# Reworking a nanobody interface on a response regulator, step by step

The target is a response regulator from Verrucomicrobiota.

Target sequence: MNKRKILVIDDEEGFTRLVKLNLEKTGRFEVKAENDALRCLQTARDFQPDLILLDIVMPGKDGGEVLAELQQDLALKDVPVIFLTATVTLKGVEAQGGFIRDMPFLAKPVDPKTLVRRIEEELEHSGR

Starting nanobody, numbered sequentially along the chain: EVQLVESGGGLVQAGGSLRLSCVASGITVAIALLAWYRQPPGNERDWVATIFLESTAYADSVKGRFTVSRDNAKNTLYLQMNSLEPEDTATYYCWDTVRKIWGQGTLVTVSS

Backbone model:
Amino acid sequence: MNKRKILVIDDEEGFTRLVKLNLEKTGRFEVKAENDALRCLQTARDFQPDLILLDIVMPGKDGGEVLAELQQDLALKDVPVIFLTATVTLKGVEAQGGFIRDMPFLAKPVDPKTLVRRIEEELEHSGR
Amino acid sequence: EVQLVESGGGLVQAGGSLRLSCVASGITVAIALLAWYRQPPGNERDWVATIFLESTAYADSVKGRFTVSRDNAKNTLYLQMNSLEPEDTATYYCWDTVRKIWGQGTLVTVSS
């Protein structure tokens, strides 16, 4: 059984390391971490993920900008994305007409069981 | 309103041990995503360790020597540092990863 490939894009090295450790210990996932928002498109092209966990607030380029780049790439546009967001960041984005409400999201910090369940739900929904 | 206050830094000889504390207010340490960073003199802050719920992660340079832990009753985060090396000399900071809040730092000097 092939492991599903998860790309986590977040500038916080400790968080991405925990995500990688927790997901890989299930035996069901291969995880790549990217801490530099400016490299995420190239990393996604190289890794070819089945799902992307994408932080909203990052230095250099925010999650909305990263999502726009992913959606313009023919190979990546159909890869499911789950946003990771802090409560305070979500409140600011929600005031922009509910943009976050149309995309799957998880509030940080997210416990490992909830993270795995949500990833598997989104993979199933997308047929991947 | 959220505050992180580090303590426990000092001068220690190489090979020695030191335990740092970070007392938190305005957040609940038991469920927070917390980290230790360090800033060597004249350098950028480097990630050291992170703890969330039952999970911990460490920078390669400290793995096996440092242990992050917490005491939920005291709302306090700890960093136990063993087998200290002169390269561990730095100001150590507590960090709330979600709220992006730093403590003031505590200086650790490891003498050879």
């Amino acid at each position: 059984m092939n492991k599903r490939k998860i790309l986590v894009i977040d500038d916080e090295e400790g968080f991405t390391r925990l995500v990688k450790l927790n997901l890989e210990k299930t035996g069901r996932f291969e995880v790549k971490a990217e801490n530099d928002a400016l490299r995420c498109l190239q990393t996604a092209r190289d890794f070819q993920p089945d799902l992307i966990l994408l932080d909203i607030v990052m230095p250099g380029k925010d999650g909305g900008e990263v999502l726009a780049e992913l959606q313009q790439d023919l190979a990546l546009k159909d890869v499911p994305v789950i946003f990771l967001t802090a409560t305070v960041t979500l409140k600011g984005v929600e005031a922009q007409g509910g943009f976050i409400r149309d995309m799957p999201f998880l509030a940080k910090p997210v416990d490992p069981k909830t993270l795995v369940r949500r990833i598997e739900e989104e993979l199933e929904h997308s047929g991947r | 309103e959220v505050q992180l206050v580090e303590s426990g830094g000092g001068l220690v000889q190489a090979g020695g041990s030191l335990r740092l504390s970070c007392v938190a207010s305005g957040i609940t340490v038991a469920i927070a995503l917390l980290a230790w960073y360090r800033q060597p003199p004249g350098n950028e802050r480097d990630w050291v360790a992170t703890i969330f719920l039952e999970s911990t992660a460490y920078a390669d340079s400290v793995k096996g020597r440092f242990t992050v832990s917490r005491d939920n009753a005291k709302n306090t985060l700890y960093l136990q540092m063993n087998s200290l090396e002169p390269e561990d000399t730095a100001t150590y900071y507590c960090w709330d990863t979600v709220r992006k809040i730093w403590g003031q730092g505590t200086l650790v000097t490891v003498s050879s």

Every structure and every effect described here is computed; nothing has been measured at the bench.

## Step 1: S55Y/T97K/V98Y

This step combines S55Y in CDR2 with T97K and V98Y in CDR3, and the reference is the starting design. The triple variant is predicted to bind far worse, so the reference stays. In the reference, the binder's S55 hydrogen-bonds to the target's N22, T97 rests on E12, and V98 sits against A86 and K108. With the substitutions, the model no longer places the binder reliably, so no new contacts can be read. Larger side chains at all three positions may simply not fit, though the step can't say which one matters most.

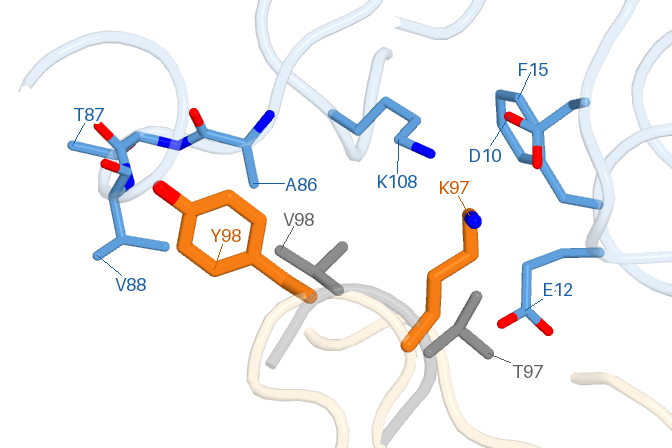
Close-up of T97K and V98Y laid onto the earlier design's pose, with old side chains in gray, new ones in orange and target residues including E12, A86 and K108 in blue. Dashes in these pictures mark polar contacts in a single prediction; the description keeps to bonds found in a majority of the models.

## Step 2: S55G/T97Q

This step combines S55G in CDR2 with T97Q in CDR3. The predicted effect is strongly negative, and the reference is again kept. S55 makes a hydrogen bond to the target's N22, and glycine has no side chain with which to replace it. T97 lies against E12; glutamine is longer, but still polar. The predicted placement is again unreliable, so the loss of the S55 bond is a plausible contributor rather than a proven cause.

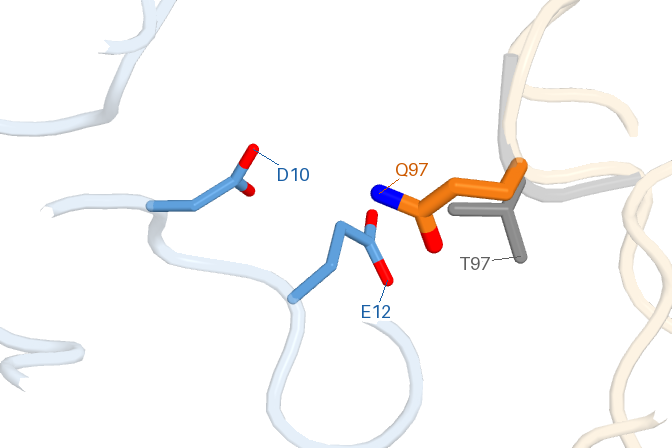
Close-up of T97Q laid onto the earlier design's pose, with the target's D10 and E12 drawn.

## Step 3: F52W/L53M

This step changes two neighbors in CDR2, F52W and L53M. Predicted affinity is higher, and the double variant becomes the new reference. F52 rests on the target's P109, V110 and D111. W52 instead reaches F15, L18, V19, V110 and P112, and its side chain hydrogen-bonds to the backbone of V110. M53 keeps the contact with D111 and adds P112, while the binder's L33 gives up P109. Tryptophan's larger aromatic surface, with an NH that phenylalanine lacks, probably suits this largely nonpolar patch, but the two changes are not separated here.

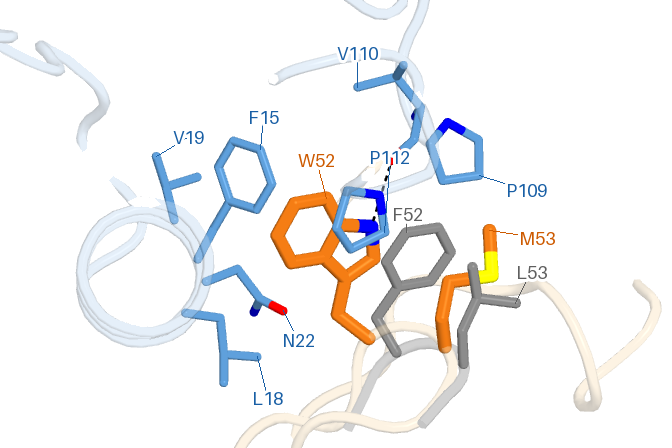
Close-up of F52W and L53M, with the target's F15, L18, V19, N22, P109, V110 and P112 drawn.

## Step 4: I31G/V98P/K100R

This step combines I31G in CDR1 with V98P and K100R in CDR3. The combination is computed to be favorable, and it is carried forward as the reference. Position 31 only grazes the target's P109 before and after. P98 keeps K108 but loses A86 and P109. R100 preserves the salt bridges to D11 and E12 and also touches V57. Arginine keeps the positive charge that these two acidic residues call for, and its extra contact may help; the step alone doesn't divide the credit.

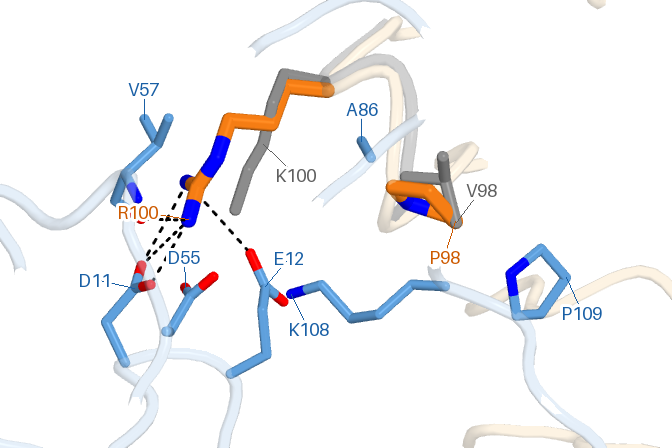
Close-up of K100R and V98P, with the target's D11, E12, D55, V57, A86, K108 and P109 drawn.

## Step 5: I51L/M53K/Y58W

This step makes three CDR2 substitutions: I51L, M53K and Y58W. The variant is predicted to bind worse, and the reference is retained. The direct contacts hardly move: position 51 still grazes the target's L18, K53 still lies against D111 and P112, and W58 keeps its backbone hydrogen bond to R17. What disappears is a salt bridge between the binder's D60 and the target's R17, while P98 gains A86. Losing that charge pairing may contribute to the decline, but the contacts don't show which substitution is responsible.

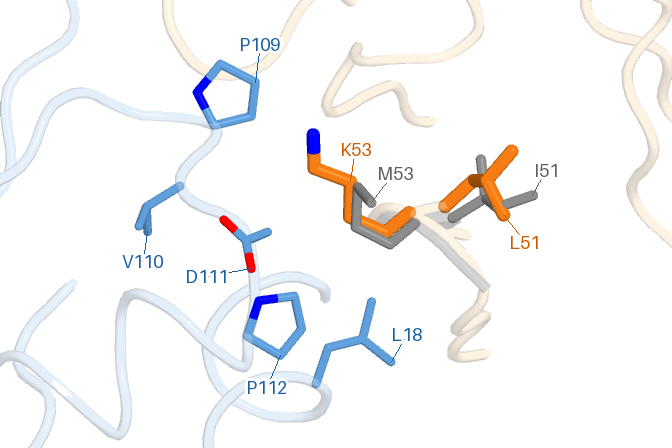
Close-up of M53K and I51L, with the target's L18, P109, V110, D111 and P112 drawn.

## Step 6: M53R/P98N

This step pairs M53R in CDR2 with P98N in CDR3. Predicted affinity is much lower, so the pair is not adopted. M53 rests on the target's D111 and P112, whereas R53 makes only marginal contact with them. N98 actually gains: it touches A86, K108 and P109 and hydrogen-bonds to the backbone of K108. Meanwhile R100 loses V57. The weakened contact at 53 is one likely cost, since a charged side chain is a poor stand-in for a nonpolar one beside a proline, but the two changes remain entangled.

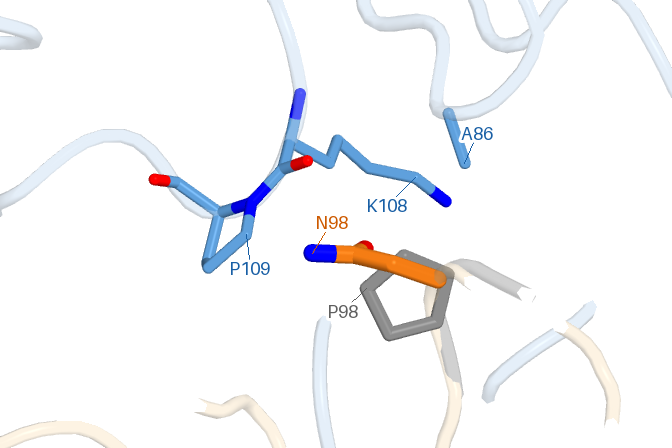
Close-up of P98N, with the target's A86, K108 and P109 drawn.

## Step 7: M53R/S55V/R100I

This step joins M53R and S55V in CDR2 with R100I in CDR3. The combination is predicted to be severely damaging, and the reference is unchanged. R100 forms salt bridges with the target's D11 and E12, which uncharged isoleucine cannot do. Valine at 55 likewise cannot make the side-chain hydrogen bond that S55 makes to N22. The model gives no dependable placement for this variant, so these lost capabilities are reasonable suspects, not separately tested causes.

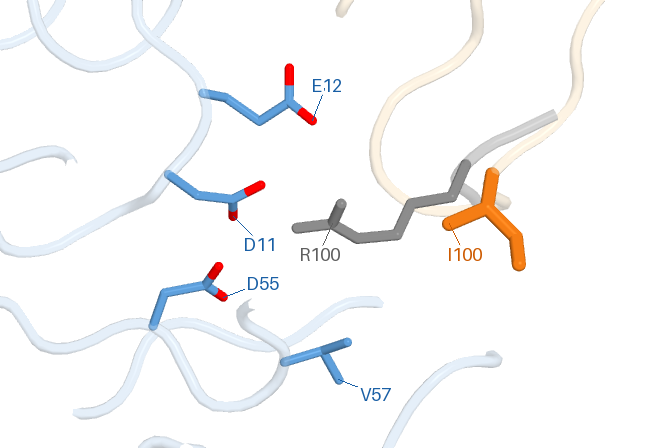
Close-up of R100I laid onto the earlier design's pose, with the target's D11, E12, D55 and V57 drawn.

## Step 8: T97S

This step makes a single CDR3 substitution, T97S. The variant is predicted to bind better and becomes the reference. T97 rests against the target's E12, while S97 hydrogen-bonds to it. The binder's framework residue Y37 loses its own hydrogen bond to E12 in the same model. Serine keeps the hydroxyl in a smaller side chain, which may let it pair more favorably with the acidic residue.

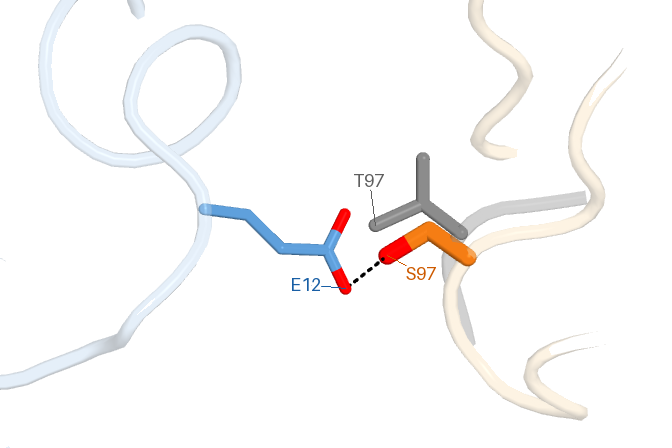
Close-up of T97S, with the target's E12 drawn.

## Step 9: L33Y/W95Y/S97N

This step combines L33Y in CDR1 with W95Y and S97N in CDR3. The predicted effect is negative by a wide margin, and the reference stands. Y33 still rests on the target's F15 and adds hydrogen bonds to E12 and the F15 backbone; N97 bonds to both E12 and K108; W52 picks up D111. Against these gains, Y95 merely grazes E12, where W95 both packs and hydrogen-bonds. Losing the larger aromatic side chain may outweigh the new polar contacts, though the individual effects are not isolated.

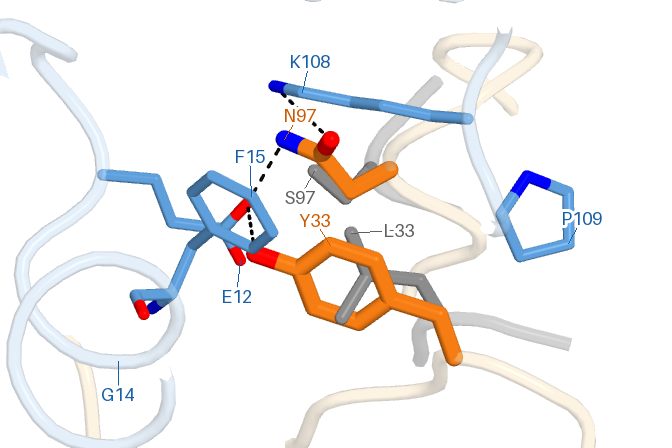
Close-up of L33Y and S97N, with the target's E12, G14, F15, K108 and P109 drawn.

## Step 10: T50L

This step makes one CDR2 substitution, T50L. Predicted affinity is lower, and the reference is kept. T50 sits against the target's G14 and L18; L50 keeps both and adds F15. Elsewhere, R100 loses its salt bridge to E12. The extra nonpolar contact evidently doesn't compensate in the prediction, and the lost charge pairing is a plausible reason.

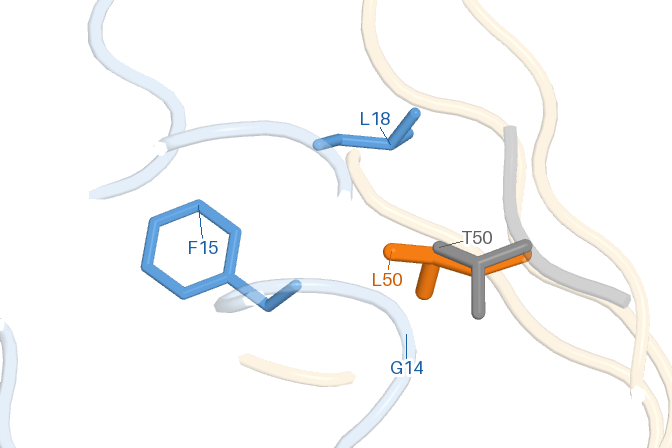
Close-up of T50L, with the target's G14, F15 and L18 drawn.

## Step 11: G31I

This step makes one CDR1 substitution, G31I, restoring the starting residue. It is predicted to be tolerated, with essentially no change, and the reference keeps G31. Both residues only graze the target's P109. W52 gains D111 and R100 loses V57, small shifts that leave the prediction level. Position 31 therefore looks permissive, and I31G is unlikely to have supplied much of the gain in step 4.

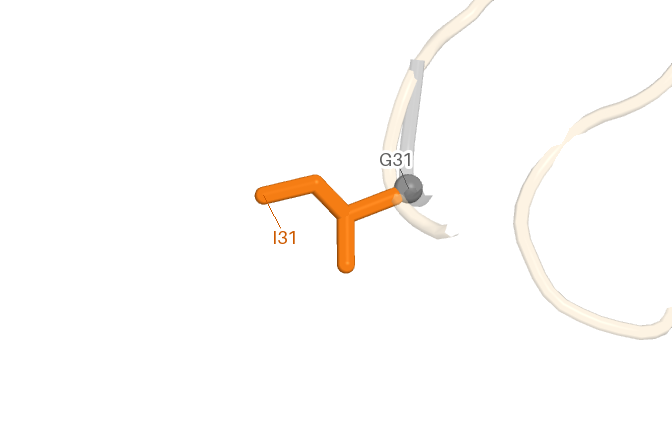
Close-up of G31I, where no target residue is close enough to be drawn.

## Step 12: Y58I

This step makes one CDR2 substitution, Y58I. The computed effect is neutral, and the reference is not replaced. Position 58 meets the target's R17 through a hydrogen bond from the binder's backbone, and that bond is present with either residue. Because the side chain isn't what makes the contact, exchanging an aromatic for an aliphatic one plausibly costs little.

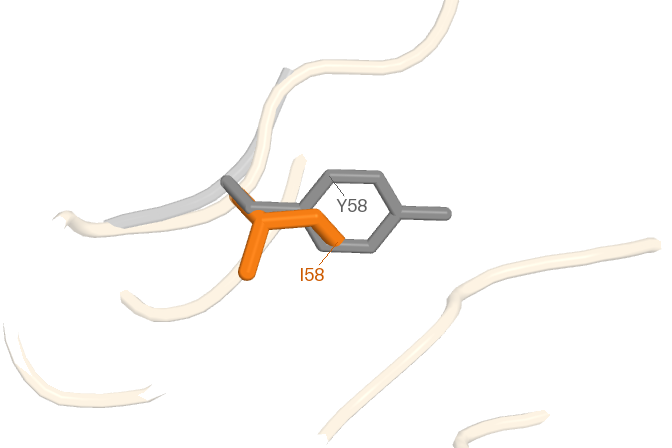
Close-up of Y58I, where no target residue is close enough to be drawn.

## Step 13: W52F

This step makes one CDR2 substitution, W52F, returning to the starting residue. It is computed to be highly unfavorable, and W52 stays in the reference. W52 touches the target's F15, L18, V19, N22, V110 and P112 and hydrogen-bonds to the V110 backbone. F52 falls back to P109, V110 and D111. M53 also loses P112 and P98 loses K108, while L33 regains P109. Phenylalanine is smaller and its side chain cannot hydrogen-bond as tryptophan's does, which fits the loss.

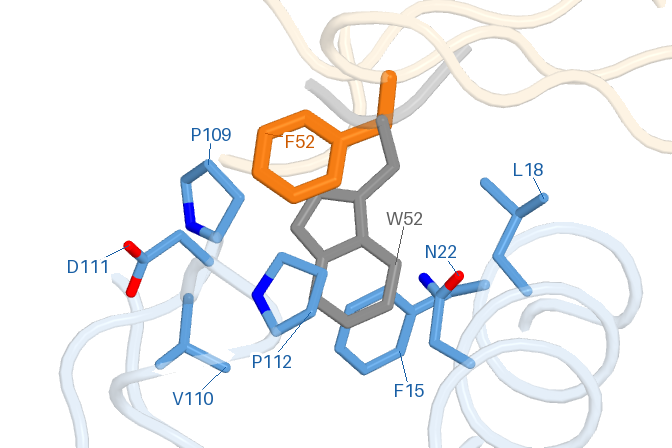
Close-up of W52F, with the target's F15, L18, N22, P109, V110, D111 and P112 drawn.

## Step 14: V29I/A57V

This step pairs V29I in CDR1 with A57V in CDR2. The pair is predicted to bind worse, and the reference remains. Position 29 has no steady contact with the target in either version. A57 rests on L18, and V57 adds G14 and R17. More contact here does not bring a better prediction, and the contacts don't explain why.

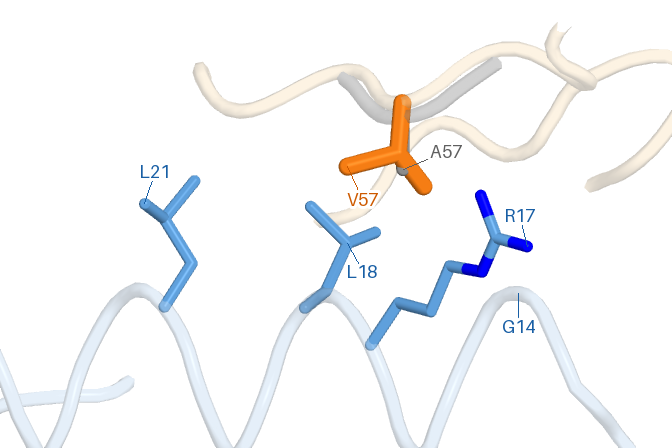
Close-up of A57V, with the target's G14, R17, L18 and L21 drawn.

## Step 15: A30S/T56A/A57V

This step combines A30S in CDR1 with T56A and A57V in CDR2. The combination is predicted to be damaging, and it is set aside. Position 30 makes no steady contact, and position 56 only grazes the target's L18 before and after. V57 again adds G14 and R17 to L18. A57V is now common to two unfavorable combinations, which casts doubt on it without isolating it.

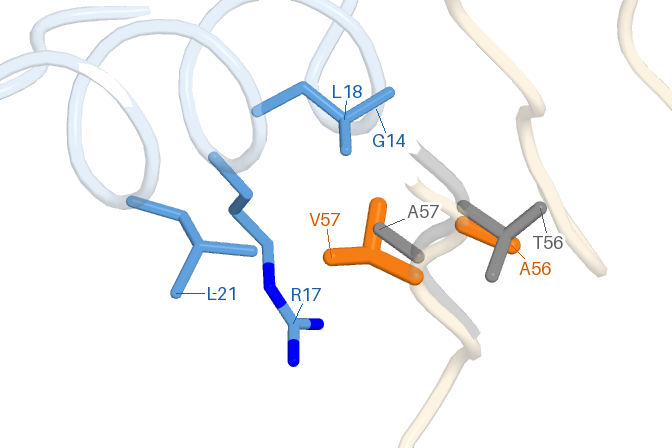
Close-up of A57V and T56A, with the target's G14, R17, L18 and L21 drawn.

## Step 16: T50G/Y58W/S97A

This step combines T50G and Y58W in CDR2 with S97A in CDR3. Predicted binding is far worse, and the reference is untouched. T50 rests on the target's G14 and L18, and glycine has no side chain to do the same. S97 hydrogen-bonds to E12, and alanine lacks the hydroxyl. The variant's placement is not predicted reliably, so both losses are plausible contributors that cannot be ranked.

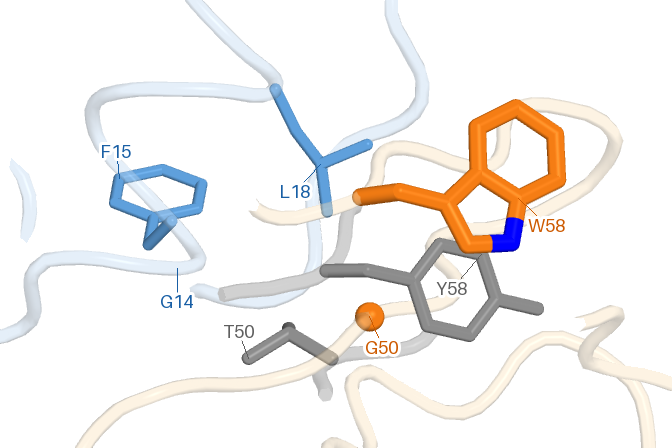
Close-up of T50G and Y58W, with the target's G14, F15 and L18 drawn.

## Step 17: A32L/W52F/T56S

This step combines A32L in CDR1 with W52F and T56S in CDR2. The predicted effect is strongly negative, and the reference holds. F52 again shifts to the target's P109, V110 and D111, giving up the broader contact of W52 and its hydrogen bond. S55 loses N22, M53 loses P112, and P98 loses K108; L33 gains P109. Positions 32 and 56 touch the target marginally at most. W52F is damaging alone in step 13, so it probably accounts for much of this result.

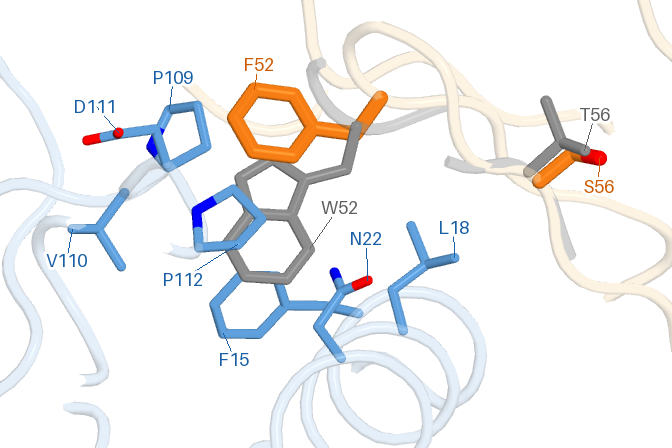
Close-up of W52F and T56S, with the target's F15, L18, N22, P109, V110, D111 and P112 drawn.

## Step 18: W52V

This step makes one CDR2 substitution, W52V. Predicted affinity is much lower, and W52 is retained. Valine is far smaller than tryptophan, has no aromatic ring and cannot form the side-chain hydrogen bond to the target's V110 backbone. The model finds no trustworthy placement, so the replacement contacts are unknown, but the lost size and bonding ability offer a sensible explanation.

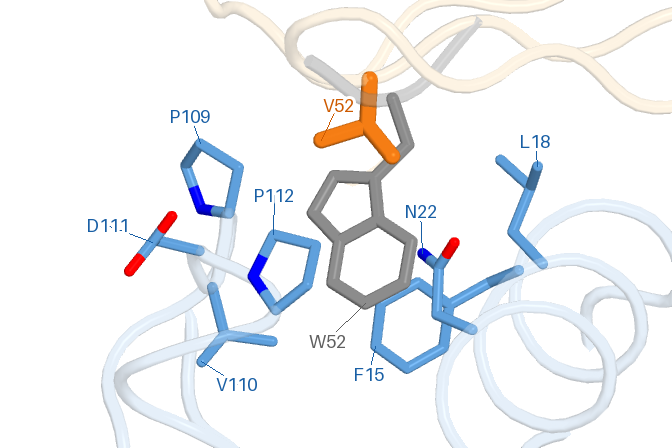
Close-up of W52V, with the target's F15, L18, N22, P109, V110, D111 and P112 drawn.

## Step 19: I51L

This step makes one CDR2 substitution, I51L. It is predicted to be tolerated, with no meaningful change, and the reference keeps I51. Either residue only grazes the target's L18, and the two are similar in size and polarity. The decline in step 5 therefore more likely comes from M53K, Y58W or their combination.

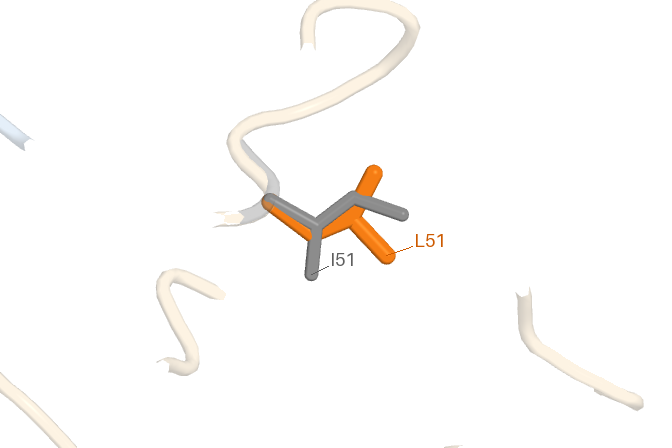
Close-up of I51L, where no target residue is close enough to be drawn.

## The final design

The best design is the reference set in step 8. It carries I31G, F52W, L53M, T97S, V98P and K100R, and is predicted to bind far better than the starting nanobody.

Final nanobody sequence: EVQLVESGGGLVQAGGSLRLSCVASGITVAGALLAWYRQPPGNERDWVATIWMESTAYADSVKGRFTVSRDNAKNTLYLQMNSLEPEDTATYYCWDSPRRIWGQGTLVTVSS

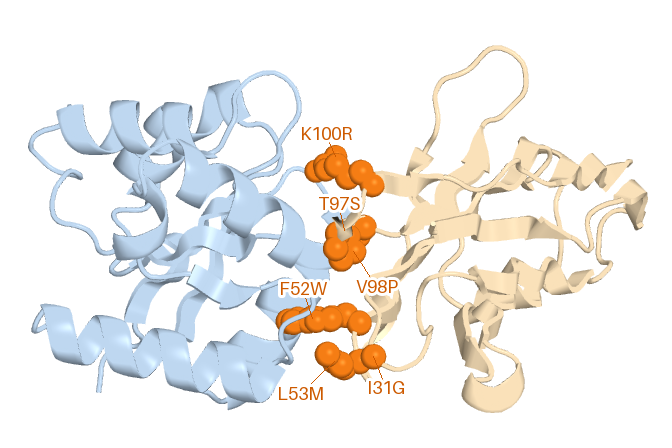
The whole final complex, with the target in pale blue, the binder in pale orange and the side chains that differ from the start shown as orange spheres.

## What this target wants from a binder

The predictions most clearly favor tryptophan at binder position 52. It covers the target's F15, L18, V19, N22, V110 and P112 and bonds to the V110 backbone; phenylalanine and valine each fail there as single substitutions. Beside it, methionine at 53 suits D111 and P112. Lysine and arginine appear there only in unfavorable combinations, so a positive charge is best avoided, with some doubt.

The acidic pair D11 and E12 calls for a positive charge at 100. Arginine is in the best design, and isoleucine appears only in a failed combination. At 97, a small hydroxyl side chain facing E12 is favored: serine beats threonine directly, while lysine, glutamine, asparagine and alanine fail in company with other changes. W95 also meets E12 and is worth keeping, although its only replacement, tyrosine, was tested alongside others.

At 55, serine's bond to N22 looks valuable, since tyrosine, glycine and valine all occur in poor combinations. Threonine at 50 is favored over leucine, and glycine there has only combined evidence against it. Alanine at 57 seems preferable to valine, again without isolation. Proline at 98 belongs to a favorable combination, but its own share is unknown.

Positions 31, 51 and 58 tolerate the single changes tested, so they offer freedom rather than obvious gains. The broader lesson is that added contacts are not enough: T50L and the A57V combinations gain contacts yet are predicted to bind worse. The predictions favor preserving the W52 surface and the charged and polar pairings around it before seeking more contact.